Q: The target is the bacterial ferric uptake regulation protein: MLEHLKGKGLRWTRQRDVILENFIAAQKHISAQELYELVKKSSPEIGYATVYRCLNLFVDVGIAKERRFDEERVRYESAIFADHHDHLICTECGTIVEFEDERIEKLQDLIASGHGFAVTNHRLELYGKCPKCS

The starting nanobody, numbered sequentially along its chain, is: QVQLQESGGGLVQPGGSLRLSCAASGSDFRVIAMGWYRQVPGKERELVATIFSSGNTKFADSARGRFTISRGNAKNTVYLQMNNLKPEDTAVYYCWSLFVSGTLSNTWGQGTQVTVSS

Co-folded model of the target and the binder:
């Protein structure tokens, strides 16, 4: 992420430091519940509602991006770190596996050039069932 | 305004080592995290390593086990020790900081070239 972050006139607190550190250190696509479980290990006084509101603050100021499968399954990813290009997404449990494969990249380039495109960007998402849900 | 001063890049042979340094300066600010991203031409910047004010660290998979990140004795100074360098580590390395100066902000260094070539 190369943009300047936008503060909303908010005082930055130690609780927000803890939540931010856990968020950035965690898996790339994390739910509010998963982040809460990580935060509780080091700071048990921080409640779920505080973590959830802090994630919303991170989205508002540009630290995080929100990804929705439906109203019940929301995942957050850091906007500060570079994303992997491609995703495997479990339609049952919402698990996200990031991948990058040179063979796919080469085929995409070959197909695009065959149609006269100069490709500048792509996004590949594969939906299915993970091993646990199969 | 927070400014980052970087140093330590250069040319090195495969298997060699380099140490990058970065110092943050300015008035009325508090660093939350500092670290490095790197960029290969034609690709986006990617995380290499981050150290938080708590001392906790985060590493990209490609760097884990070979690189270490640490704080220096000087205020708001961090070092990236890069060992067992490989040609695929060749990139421009940017120091990066997340800090509070009234509000939460970030800034980038100018970048330093690291080239690993036999």
């Amino acid at each position: 992420m190369l943009e300047h972050l936008k503060g909303k006139g908010l005082r930055w607190t130690r609780q927000r430091d803890v939540i931010l550190e856990n968020f950035i250190a965690a898996q790339k696509h994390i739910s509010a519940q998963e982040l809460y479980e990580l935060v509780k290990k080091s700071s048990p006084e921080i409640g779920y509602a505080t973590v959830y509101r802090c994630l919303n603050l991170f989205v508002d100021v540009g630290i995080a991006k929100e990804r929705r499968f439906d109203e019940e399954r929301v995942r957050y990813e850091s906007a500060i770190f570079a994303d992997h290009h491609d995703h495997l997404i479990c339609t049952e449990c919402g698990t996200i596996v990031e991948f990058e494969d040179e063979r796919i990249e080469k085929l995409q380039d070959l197909i695009a050039s065959g149609h006269g495109f100069a490709v500048t960007n792509h996004r590949l998402e594969l939906y299915g069932k993970c091993p646990k849900c199969s | 305004q927070v400014q980052l001063q970087e140093s330590g890049g250069g040319l090195v042979q495969p298997g060699g080592s380099l140490r990058l340094s970065c110092a943050a300066s300015g008035s009325d600010f508090r660093v939350i995290a500092m670290g490095w991203y790197r960029q290969v031409p034609g690709k986006e910047r990617e995380l290499v390593a981050t150290i938080f004010s708590s001392g906790n660290t985060k590493f990209a998979d490609s760097a884990r086990g070979r690189f270490t990140i640490s704080r220096g004795n000087a205020k708001n100074t961090v070092y990236l020790q890069m060992n067992n360098l490989k040609p695929e580590d060749t990139a421009v390395y940017y120091c990066w900081s997340l800090f509070v100066s009234g509000t939460l902000s970030n800034t980038w260094g100018q970048g330093t070239q690291v080239t690993v070539s036999s």

A: Every structure and outcome here is a model's prediction, plausible but untested by experiment.

Q: Is the V31I+S54T variant worth pursuing for binding?

A: Not for binding, which is predicted to be about unchanged, so the starting design remains the reference for comparison. Position 31 in CDR1 makes no lasting contact as either residue. In CDR2, S54 hydrogen-bonds to E21 on a target helix, whereas threonine simply rests against it, so that bond may be replaceable.

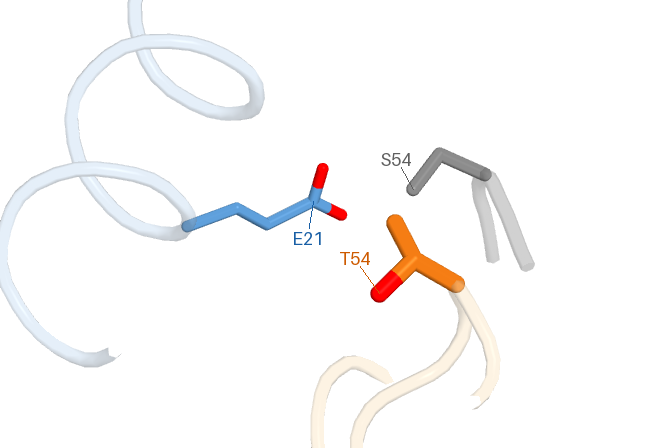
S54T beside target E21, with the old side chain in gray, the new one in orange and the target's residues in blue. These views use one predicted model apiece and draw its polar contacts as dashes; only those that persist from model to model count as bonds in the text.

Q: Is S54N worth synthesizing if my goal is tighter binding?

A: No, it is expected to bind worse. Asparagine can donate hydrogen bonds just as serine does, but the model cannot place this variant reliably. Whether the bond to the target's E21 survives is unknown, and the cause of the decline is unclear.

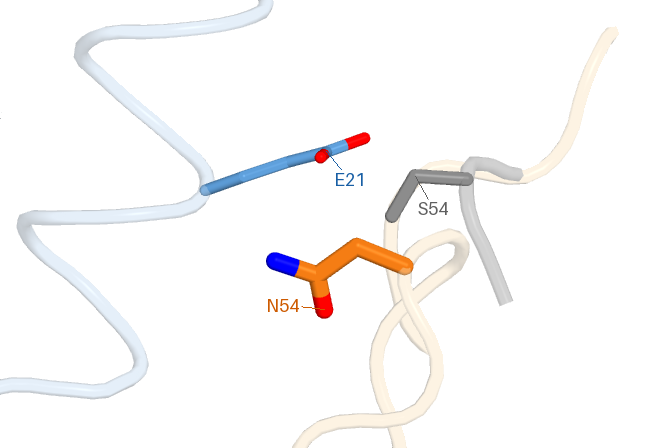
S54N next to target E21.

Q: Determine whether binding rises after R30P+V100I.

A: No, predicted binding stays flat. Proline removes CDR1's salt bridge to target D17, but also an unfavorable approach to the positive R14. In CDR3, isoleucine lies against target W12 as valine does. The binder shifts, gaining contacts with target E21, F58 and I63 while losing some with L5 and F81. These exchanges may roughly cancel.

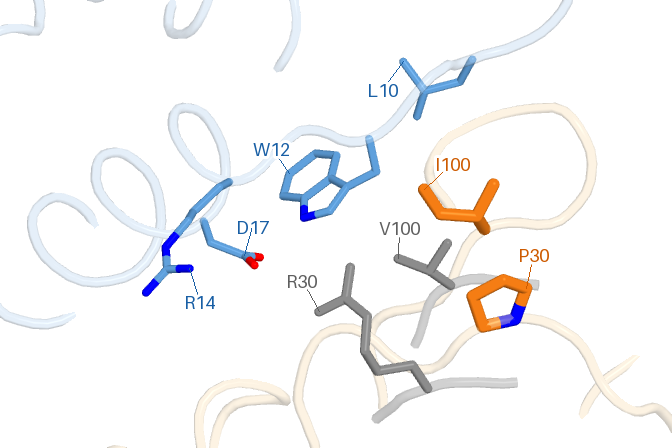
R30P+V100I with target L10, W12, R14 and D17.

Q: Will A33M+T50I let the binder engage the target more strongly?

A: Yes, more strongly in the model, and this variant becomes the reference. A33 in CDR1 has no stable partner, while the longer methionine reaches target L20 and I80. In CDR2, T50 grazes target F81 and I50 grazes I24 instead. The binder moves, and its L104 leaves target L5. Covering more hydrophobic surface plausibly helps, though the two edits share the credit.

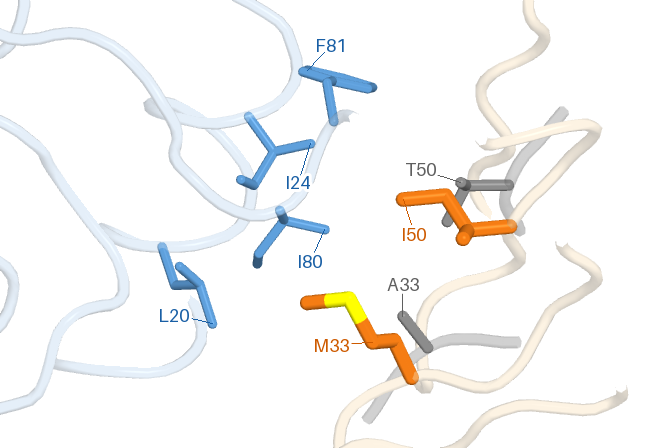
A33M+T50I among target L20, I24, I80 and F81.

Q: Does T103R tend to improve or spoil binding?

A: It seems to do neither, going by the prediction. Neither threonine nor arginine at this CDR3 position holds a contact with the target, so the added charge apparently has nothing to act on. The reference stays as it is.

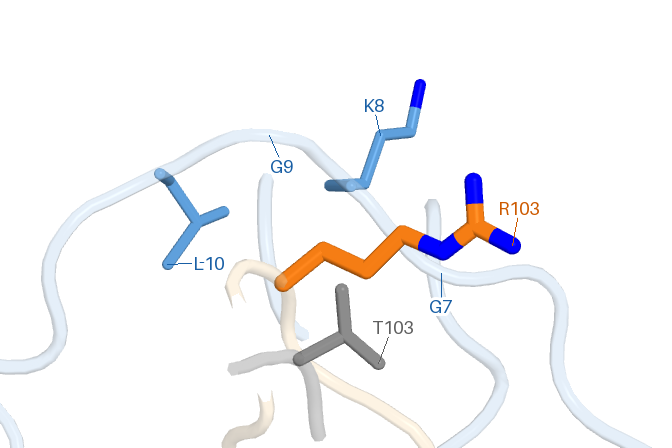
T103R near target G7, K8, G9 and L10.

Q: Is F52I+S54R worth pursuing for binding?

A: Not for binding; the prediction is about the same. In CDR2, isoleucine covers target E21 and I24 as F52 does, suggesting that a ring is not essential. R54 replaces serine's hydrogen bond to E21 with a salt bridge, but also nears the target's R14, where repulsion may offset the attraction.

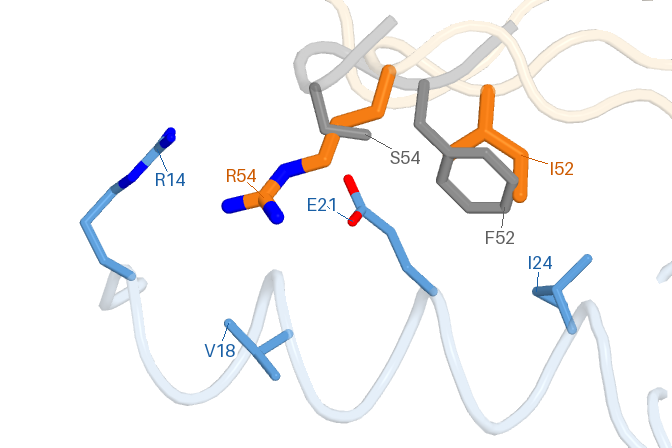
F52I+S54R with target R14, V18, E21 and I24.

Q: If I want tighter binding, is F52N+L104W worth making?

A: No, the model suggests it binds worse. In the reference, F52 lies over target E21 and I24, and L104 in CDR3 sits against W12 and V61. The variant has no dependable placement. Asparagine offers less nonpolar surface and tryptophan may be too bulky, but neither can be singled out.

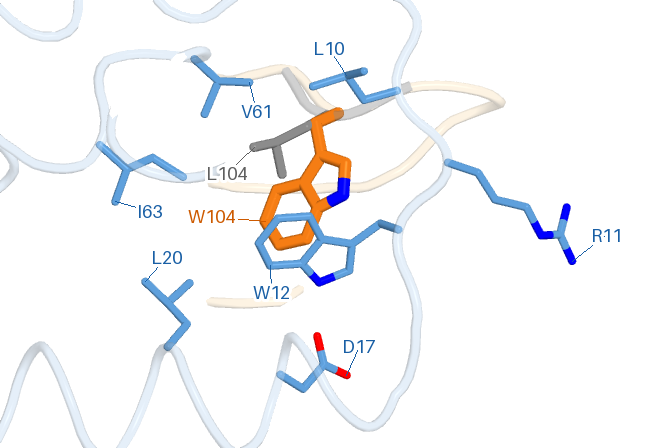
L104W, laid onto the reference pose, among target residues including W12, L20, V61 and I63.

Q: Determine whether binding rises with I32M+T103G.

A: No, it falls in the prediction. I32 in CDR1 leans on target W12, whereas methionine only brushes R16. Position 103 is unengaged either way. The binder repositions, bringing its V31 to target L10, T13 and R16, but losing hydrogen bonds from S54 to E21 and from K58 to the backbone of I24. The new contacts apparently fail to compensate.

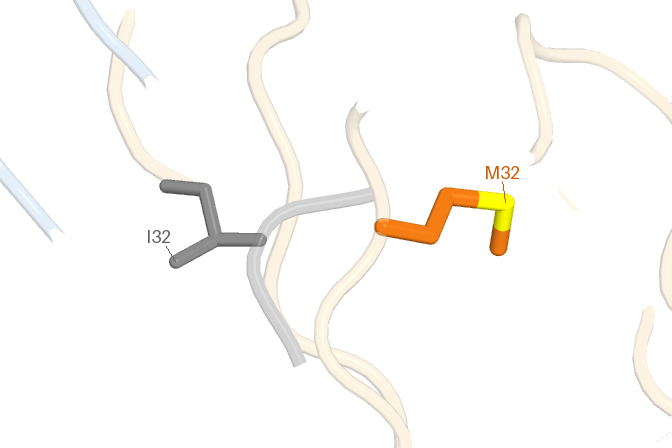
I32M, with the old binder laid onto the new pose and no target residue close enough to draw.

Q: Will F52E+V100I make the binder hold the target more strongly?

A: No, less strongly according to the model, which finds no trustworthy arrangement for the pair. Glutamate puts a negative charge where F52 meets target E21 and I24, so repulsion is possible. V100I keeps its contact with target W12 in the R30P+V100I variant, making F52E the likelier cause, though it is not isolated.

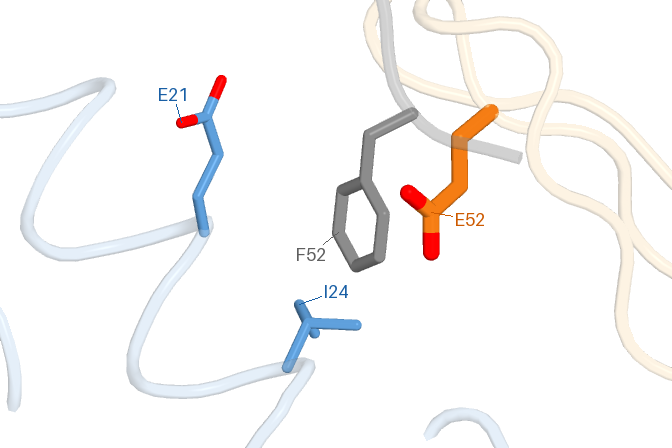
F52E beside target E21 and I24.

Q: Does L104E tend to help or harm binding?

A: Neither, as far as the prediction shows. Leucine touches target W12 and V61; glutamate keeps W12, meets L57 and forms a salt bridge with R16. The pose adjusts, adding contacts from binder R30, F52 and W96 to target W12, L20 and I63, respectively. A nearby positive partner may be what makes a charge tolerable in this hydrophobic spot.

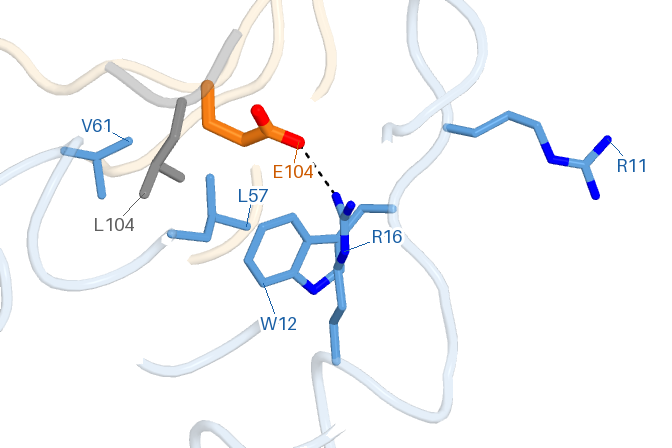
L104E with target R11, W12, R16, L57 and V61, the old binder laid onto the new pose.

Q: Is I32R+V100S worth pursuing for binding?

A: No, it is predicted to bind worse. I32 and V100 both rest on target W12, and neither replacement does. Arginine forms a salt bridge with target D17, serine finds no partner, and the shifted binder picks up target I24 and A25. Withdrawing two hydrophobic side chains from the tryptophan ring probably costs more than these additions return.

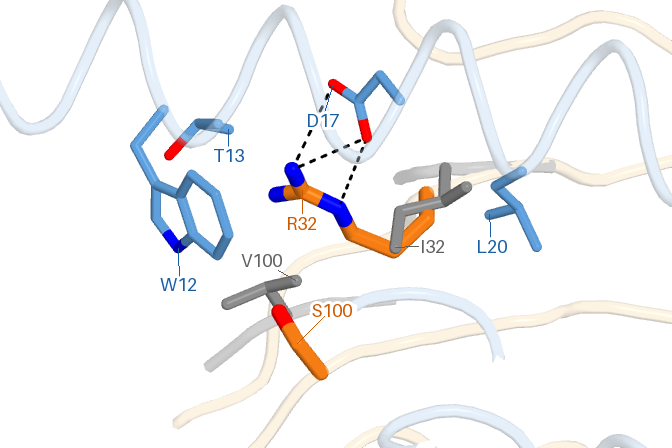
I32R+V100S with target W12, T13, D17 and L20.

Q: Is F52D+N106T worth synthesizing for tighter binding?

A: Probably not; modelled binding looks unchanged. Aspartate gives up F52's contacts with target E21 and I24, while T106 in CDR3 lightly meets V61 and I63, where asparagine has no steady hold. As the binder shifts, its M33 reaches I24 and G102 bonds to W12's backbone, but the S54 and K58 hydrogen bonds go. The rearrangement may compensate, so an acid at 52 is not always costly.

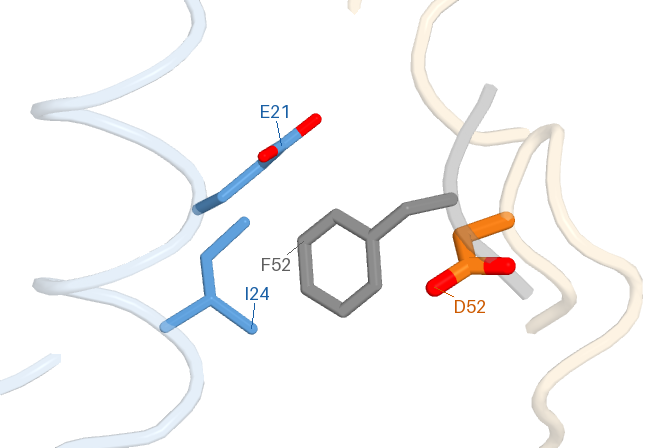
F52D near target E21 and I24.

Q: Determine whether I32P raises binding.

A: Yes, predicted binding rises, and I32P joins A33M+T50I in the reference. Proline sits against target W12 just as isoleucine does, but the pose changes and binder G102 gains a backbone-to-backbone hydrogen bond with target L10. Proline restricts its own backbone, so it may steady CDR1 while preserving a nonpolar surface for the tryptophan.

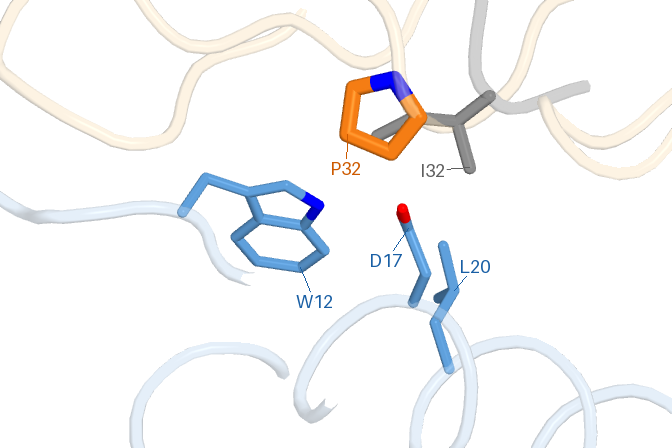
I32P with target W12, D17 and L20.

Q: Will K58W+L104V let the binder grip the target more strongly?

A: No, the predicted grip is weaker. K58 in CDR2 touches target F81 and hydrogen-bonds to the backbone of I24; tryptophan keeps F81 and meets Q27 but loses that bond. L104 now spans target W12, L57 and V61, while the shorter valine reaches only V61. Binder G102's bond to L10 also disappears. Either edit could be responsible.

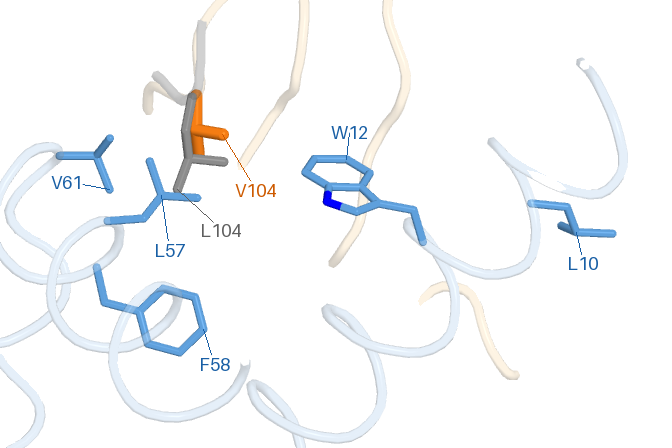
L104V with target L10, W12, L57, F58 and V61.

Q: Does I50T+F52M tend to improve binding or spoil it?

A: It spoils it badly in the model. Position 50 trades a glancing contact with target I24 for equally faint ones with I80 and F81. Methionine keeps F52's contacts with L20 and E21 but misses I24. The binder moves, separating its P32 from W12, M33 from L20 and S53 from D17. Both edited positions let go of I24, which may unsettle the neighboring contacts.

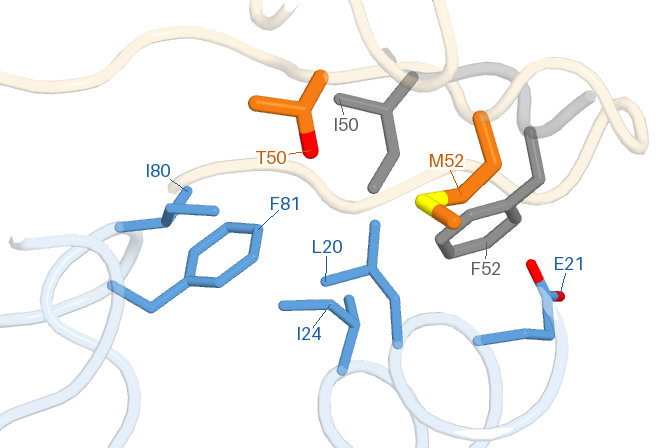
I50T+F52M with target L20, E21, I24, I80 and F81.

Q: Is T103R+N106I worth pursuing for binding?

A: Yes, it is expected to bind better, and both edits enter the reference. N106, which by now hydrogen-bonds to the backbone of target V61, becomes an isoleucine nestled against V61 and I63, a good match for those hydrophobic side chains. T103 touches target L5, whereas arginine just skims L10, and binder K58 gains side-on contact with I24. T103R alone is neutral on an earlier reference, which points toward N106I without proving it.

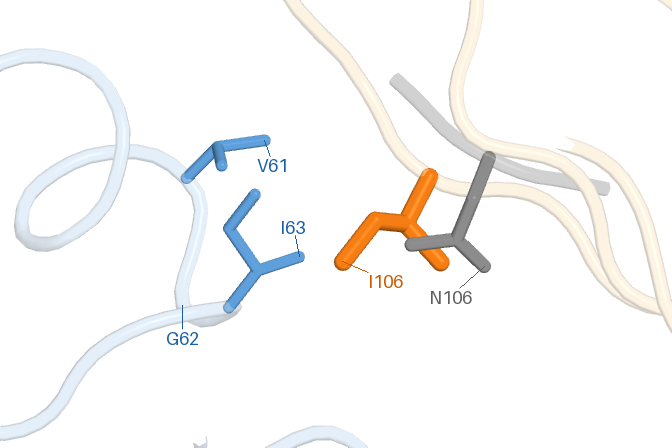
N106I beside target V61, G62 and I63.

Q: With tighter binding as the goal, is M33A+S54N worth synthesizing?

A: No, its predicted binding is far worse, and the model settles on no convincing pose. Alanine lacks the length that lets M33 reach target L20 and I80, and asparagine replaces the serine that bonds to E21. S54N is unfavorable on its own in the starting design, so the loss cannot be assigned to M33A alone.

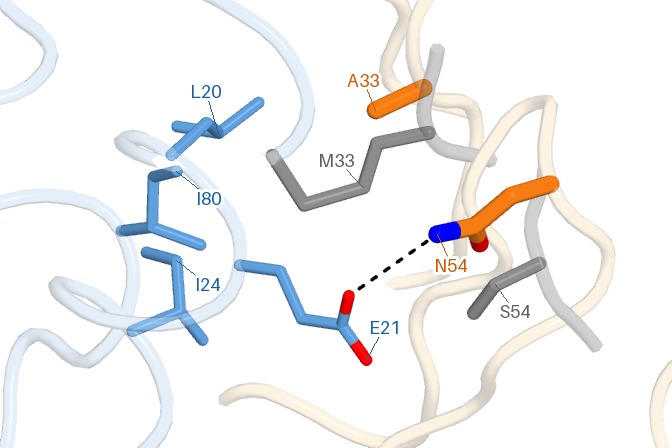
M33A+S54N with target L20, E21, I24 and I80.

Q: Determine whether binding rises after T57S.

A: No, computed binding stays flat, and the reference is kept. This CDR2 position has no lasting contact with the target as threonine or serine, so removing a methyl group probably matters little.

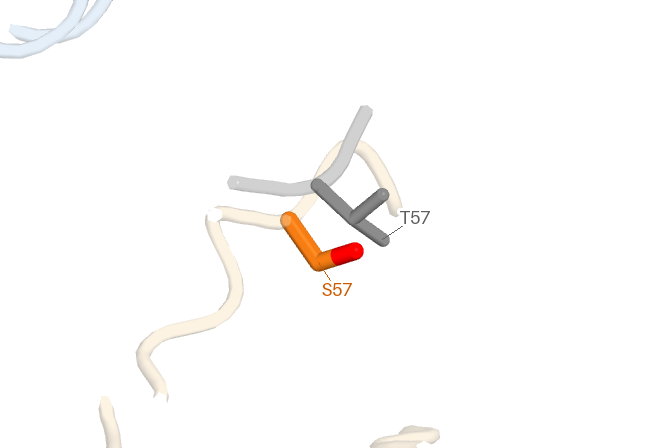
T57S, with no target residue close enough to draw.

Q: Which design comes out best overall?

A: The one carrying I32P+A33M+T50I+T103R+N106I. It is predicted to bind far better than the start, with moderate confidence in its interface. Its sequence is: QVQLQESGGGLVQPGGSLRLSCAASGSDFRVPMMGWYRQVPGKERELVAIIFSSGNTKFADSARGRFTISRGNAKNTVYLQMNNLKPEDTAVYYCWSLFVSGRLSITWGQGTQVTVSS

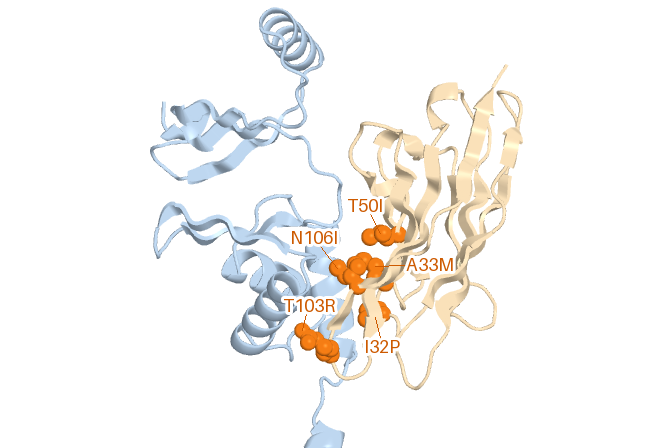
The final complex, with the target in pale blue, the binder in pale orange and the side chains that differ from the start as orange spheres.

Q: What does this target want from a binder?

A: The predictions favor broad hydrophobic coverage. Target W12 takes nonpolar side chains at binder positions 32, 100 and 104, with proline preferred at 32. Target L20, I24 and I80 are covered between M33, I50 and F52, with framework Y37 and L47 against the I80 and F81 loop. Target V61 and I63 suit the hydrophobic CDR3 group of W96, L98, L104 and I106.

Hydrogen bonds complete the modelled interface: binder S53 to target D17, S54 and N56 to E21, and R30 and G102 to the backbone at W12 and L10. Variants that add salt bridges do no better than break even.

The predictions argue against asparagine at 54, stripping nonpolar contacts from W12, and undoing the edits at 33 or 50, although those reversals appear only alongside other edits. Valine or tryptophan at 104 and methionine, asparagine or glutamate at 52 also occur only in weaker combinations, so they call for caution. Conservative edits at binder positions 31 and 57, which lack steady contacts, appear to offer little.